# Redesigning a minibinder against a Peptidase A2 domain-containing protein

A surface that mixes hydrophobic and charged side chains poses a chemical problem: a binder must cover the former without stranding the latter away from water. The site considered here, on a Peptidase A2 domain-containing protein from a Dehalococcoidia bacterium, presented such a mixture, mostly on loops and strands. All structures and binding effects described below were computed, and none was measured.

Target sequence, possibly a single domain: MDYKYSKRFDPPAPVVELSICAPLSNASTSSVALVDSGADITVVPEPIISRLRLRRVDSMSASGFGKGVIEATVYSAILGVEGILNPKIYRILSWNEDYALIGRDLLNKLIAVLNGPNEELGLREV

Starting 64-residue minibinder: MIIIVKVYQQSDDKFRVFFVDEDDEDNEEAWLSYELSLDELKELIDNPKEGTKIFLVDGKELKR

In the starting model, binder F19, Y34, L44 and K49 surrounded target L24, while binder D21 and E40 formed salt bridges with target K88 and R55, respectively. Each candidate was made from the best design so far, the parent, and replaced it only by ranking better. Mutations always refer to the binder.

## K49R

The loop mutation K49R left the ranking essentially unchanged. Arginine lay against target L24, S25 and I78 as lysine had, consistent with both offering a long aliphatic stem beneath a positive tip.

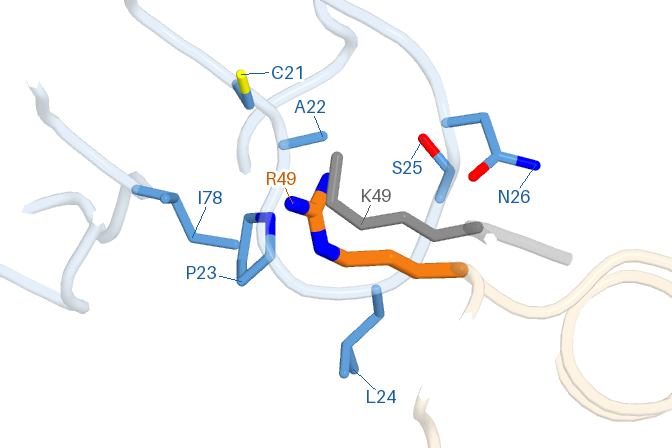
K49R near target L24, S25 and I78, with the old side chain gray, the new one orange and the target's residues blue. In every panel, a dashed line is a polar contact in that particular model; some don't hold up in repeat predictions, and the text doesn't count them.

## I3W, D21K and Y34E

Together, I3W, D21K and Y34E ranked far worse. No reliable placement emerged for these three strand mutations. In the parent, I3 touched target I89, D21 paired with target K88, and Y34 covered target L24, R55 and V57. Added bulk, charge repulsion and lost aromatic surface were all plausible causes.

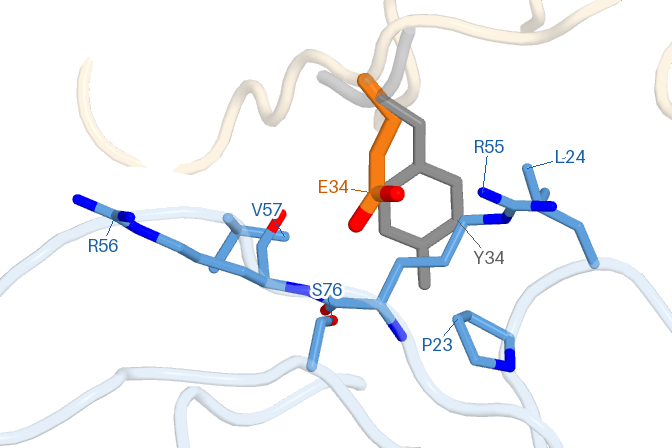
Y34E, laid onto the parent's pose, near target L24, R55 and V57.

## M1L, F19L and E29F

Combining M1L, F19L and E29F was predicted to destabilize the complex severely. Terminal residue 1 kept target I78 but lost K88, and residue 19, on the second strand, kept target L24 but lost P23 and S76. Loop residue 29 retained its backbone hydrogen bond to target R91. Thinner packing may have contributed, though no mutation was isolated.

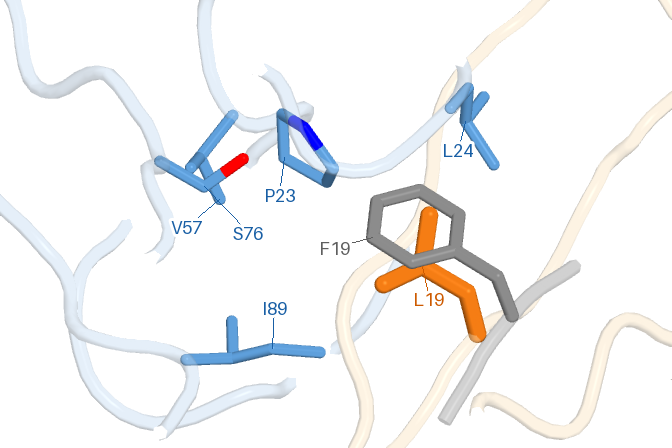
F19L among target P23, L24 and S76.

## F19R, D21W and Y34V

The candidate carrying F19R, D21W and Y34V ranked far worse. Its binding mode was uncertain. It had given up both aromatic rings beside target L24 and the carboxylate facing target K88, any of which could have mattered.

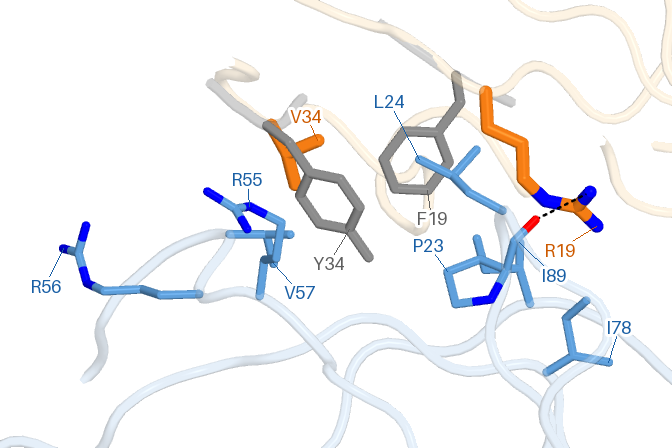
F19R and Y34V near target P23, L24, R55 and V57.

## F19I, D21E and K49N

With F19I, D21E and K49N, the ranking was again much worse. Binder E21 preserved the salt bridge to target K88 and added a hydrogen bond to the target I89 backbone. However, I19 lost target S76, and the shorter N49 bonded to the target S25 backbone while leaving L24 and I78. The new polar bonds apparently could not offset the reduced coverage.

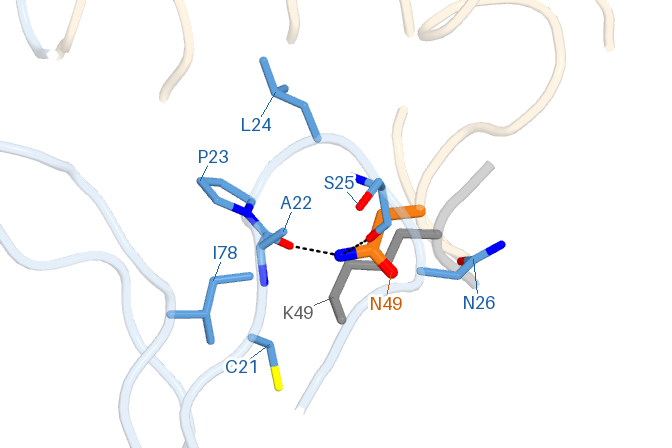
K49N beside target L24, S25 and I78.

## D23W, E29L and L36A

D23W, E29L and L36A were jointly predicted to destabilize the complex. Neither loop position, 23 or 29, now held the target steadily, and alanine on the third strand only grazed target R55. The bridge from binder D21 to target K88 also vanished. Removing two acids near a basic surface may have been costly.

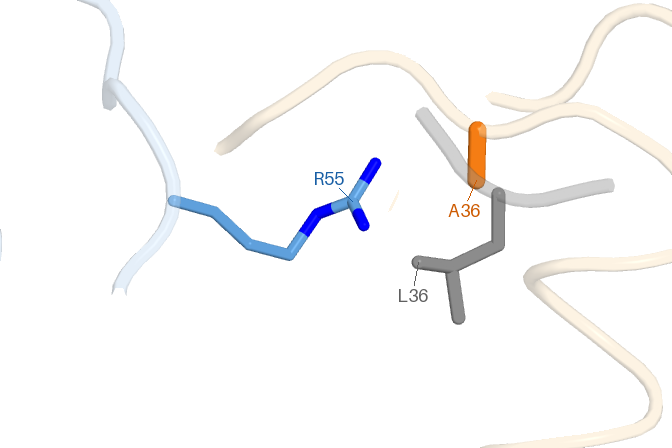
L36A beside target R55.

## M1D, F19L and L32V

M1D, F19L and L32V made little difference to the ranking. Residue 1 disengaged, V32 on the third strand kept target R91 but lost V57, and binder D21 traded its salt bridge for a bond to the target I89 backbone. This time L19 reached target P23, L24 and I89, suggesting that leucine could serve when it covered enough nonpolar surface.

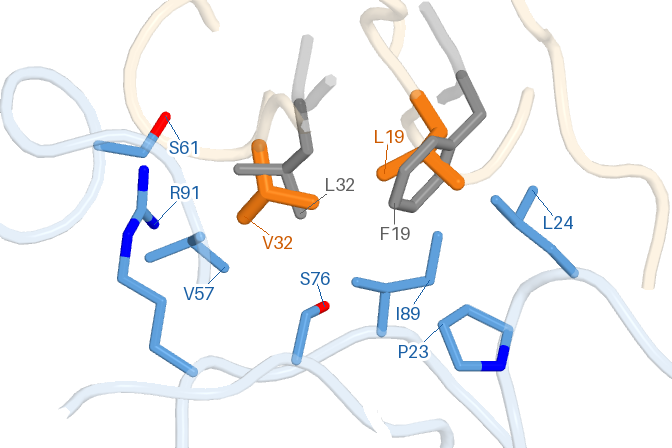
F19L and L32V near target P23, L24, V57, I89 and R91.

## E35S, L36A and P48V

The combination of E35S, L36A and P48V ranked level with the parent. Strand residues 35 and 36 lost touch with target R55, and loop residue 48 remained marginal to target L24. L36A was thus tolerable in this setting. Binder D21 lost its bridge and K49 some packing, so the contacts did not readily explain the tie.

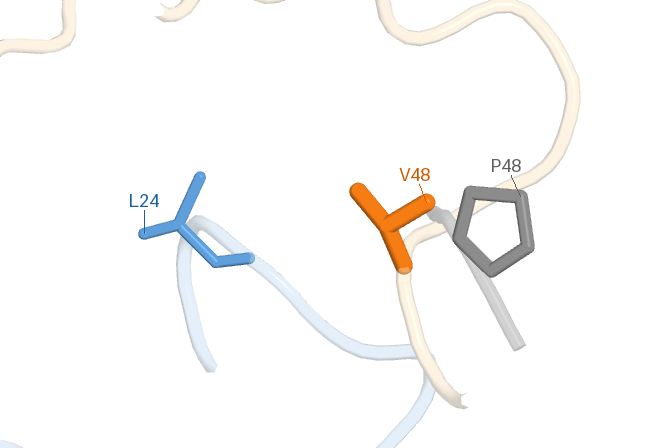
P48V beside target L24.

## Y34D

Alone, Y34D was predicted to destabilize the complex. The third-strand tyrosine had covered target L24, R55 and V57; aspartate instead paired with target R91, in a different binder pose. A small charged group was probably a poor substitute for that broad ring.

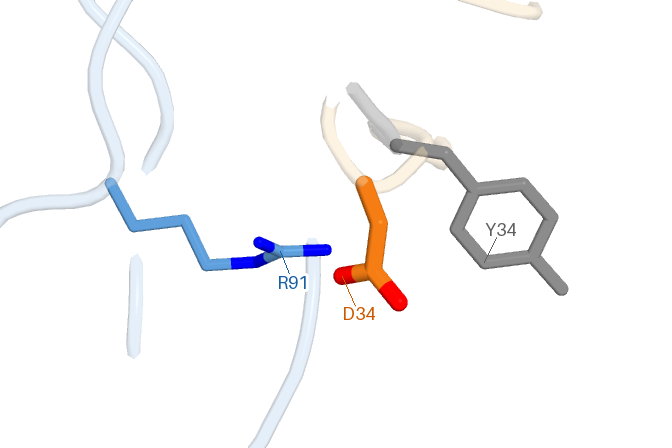
Y34D near target R91, with the old binder laid onto the new pose.

## F19E

The single mutation F19E ranked far worse. Glutamate still touched target P23 and formed a hydrogen bond to S76, but lost L24. Bringing a carboxylate into this largely nonpolar patch likely cost more in desolvation and packing than the bond repaid.

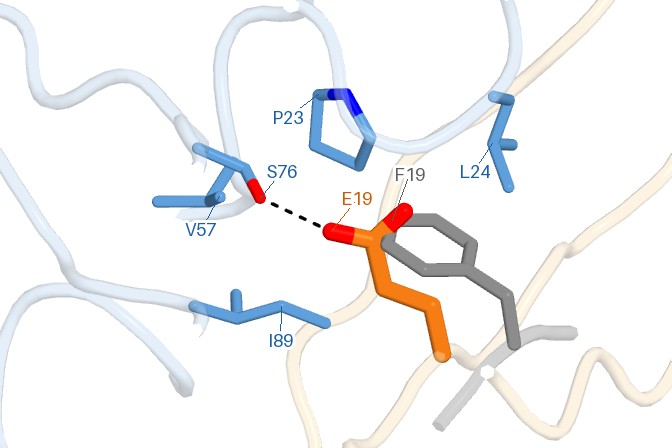
F19E among target P23, L24 and S76.

## I3T, L36V and E40M

A large predicted destabilization followed I3T, L36V and E40M. The complex could not be placed with confidence. In the parent, I3 contacted target I89, while L36 and the helical E40 engaged target R55 through packing and charge. Disturbing both regions left the cause unresolved.

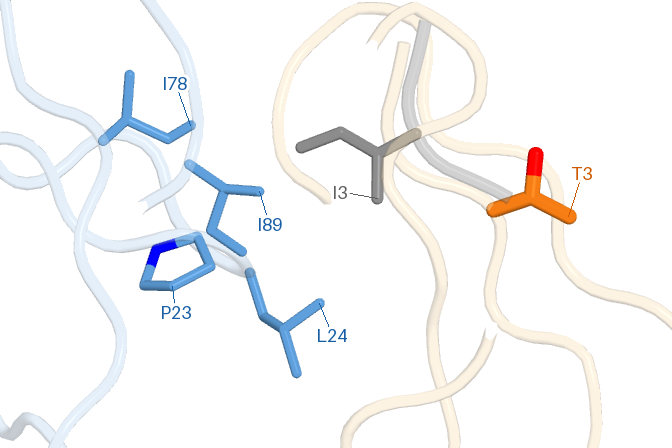
I3T near target P23, I78 and I89.

## F19Y

F19Y was predicted to stabilize the complex and became the parent. The ring stayed against target P23 and L24, and the residue gained a hydrogen bond to S76, although binder L36 lost contact with target R55. Unlike glutamate, tyrosine apparently satisfied the serine without sacrificing hydrophobic cover.

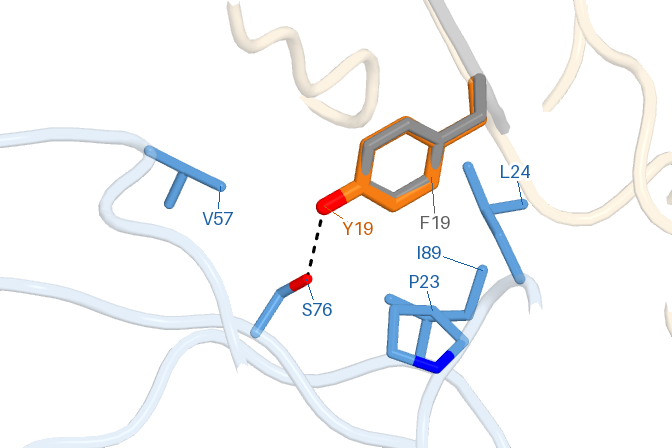
F19Y among target P23, L24 and S76.

## E35D

E35D had no appreciable effect on the ranking. This strand residue bonded to target R55 through its backbone both before and after, an interaction that should depend little on side-chain length.

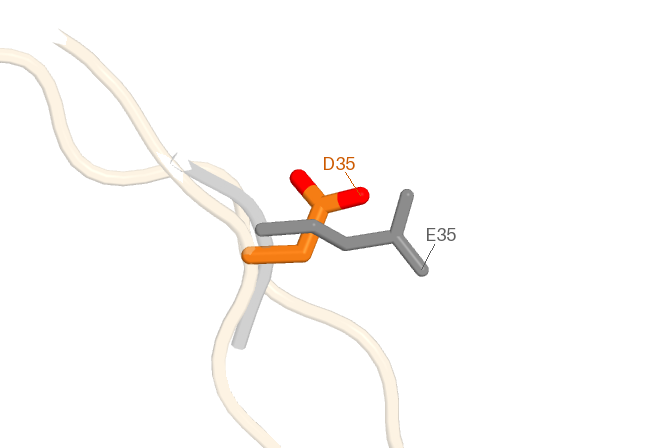
E35D, with no target residue close enough to be drawn.

## Y19K, Y34Q and L44R

Introducing Y19K, Y34Q and L44R gave a far worse ranking. No dependable pose was found. Both strand tyrosines and the helical leucine had contacted target L24, and their polar or charged replacements presumably suited it poorly.

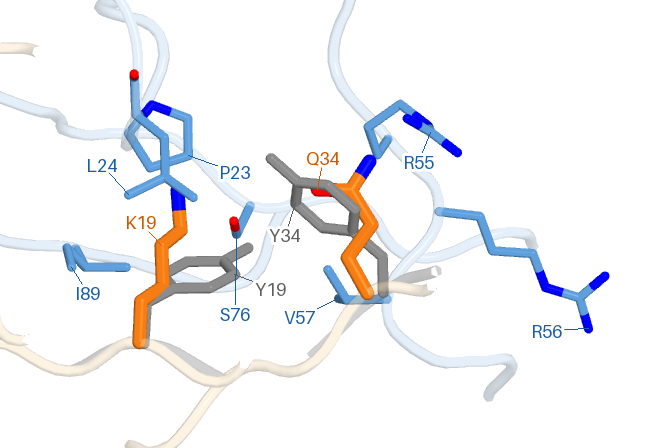
Y19K and Y34Q, laid onto the parent's pose, near target P23, L24, R55 and S76.

## F18S, D23E and E50A

F18S, D23E and E50A together ranked better and were carried forward. The longer loop residue E23 reached target K88, forming a salt bridge that aspartate had not, and binder E43 gained another with target R53. Strand residue 18 stayed clear of the target, while loop residue 50 lost its backbone bond to target N26. The added ion pairs offered a plausible, untested explanation.

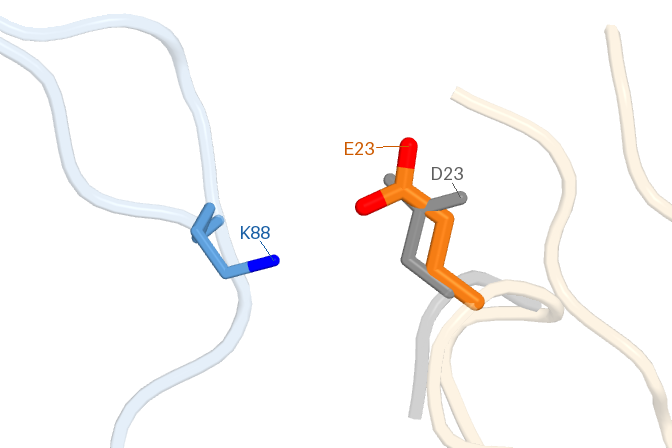
D23E beside target K88.

## V20A

With V20A, predicted stability was about the same. Valine and alanine on the second strand each only brushed target I89, so little contact was at stake.

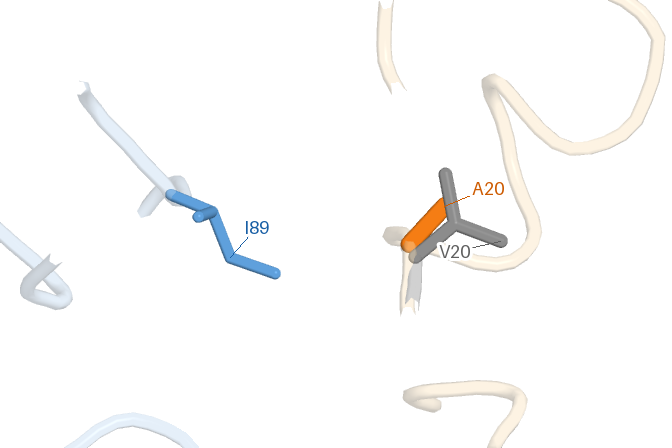
V20A near target I89.

## L32S, K49R and V57P

L32S, K49R and V57P were predicted to stabilize the complex, yielding a new parent. Serine reduced the packing against target V57 and R91 to glancing contacts, and binder loop residue 57 remained outside the interface. R49 added target P23 and made a main-chain hydrogen bond with L24, in place of lysine's bond to the S25 backbone. Binder R16 also paired with target D58. Since K49R alone had been neutral in an earlier parent, the gain could not be assigned to it.

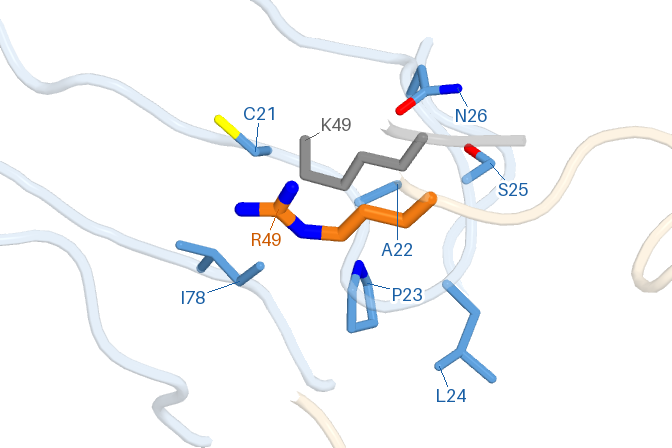
K49R beside target P23, L24, S25 and I78.

## The resulting design and the site's preferences

That candidate was the best overall, ranking far better than the start with a confidently predicted interface. It carried F18S, F19Y, D23E, L32S, K49R, E50A and V57P.

Final sequence: MIIIVKVYQQSDDKFRVSYVDEEDEDNEEAWSSYELSLDELKELIDNPRAGTKIFLPDGKELKR

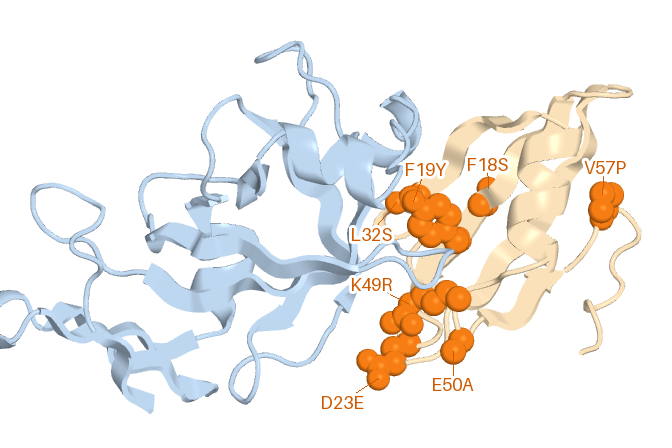
The final complex, with the target pale blue, the binder pale orange and side chains differing from the start as orange spheres.

The predictions favored nonpolar cover around target P23 and L24. The clearest evidence concerned binder position 19, where tyrosine combined packing with a hydrogen bond to target S76, and position 34, where tyrosine outranked aspartate. Less directly, they supported hydrophobic binder residues at 3, facing target I89, and 44, facing target L24, with a long lysine or arginine at 49.

Around this core, the best model placed acids at binder 21, 23 and 24 against target K88, at 40 against target R55 and at 43 against target R53. Binder R16 paired with target D58, and backbone hydrogen bonds secured the binder's third strand. These contacts were not tested individually, whereas positions 20 and 35 each tolerated a smaller side chain. Above all, the predictions argued against putting charge at binder 19 or 34, or trading the packing around target L24 for an isolated polar bond.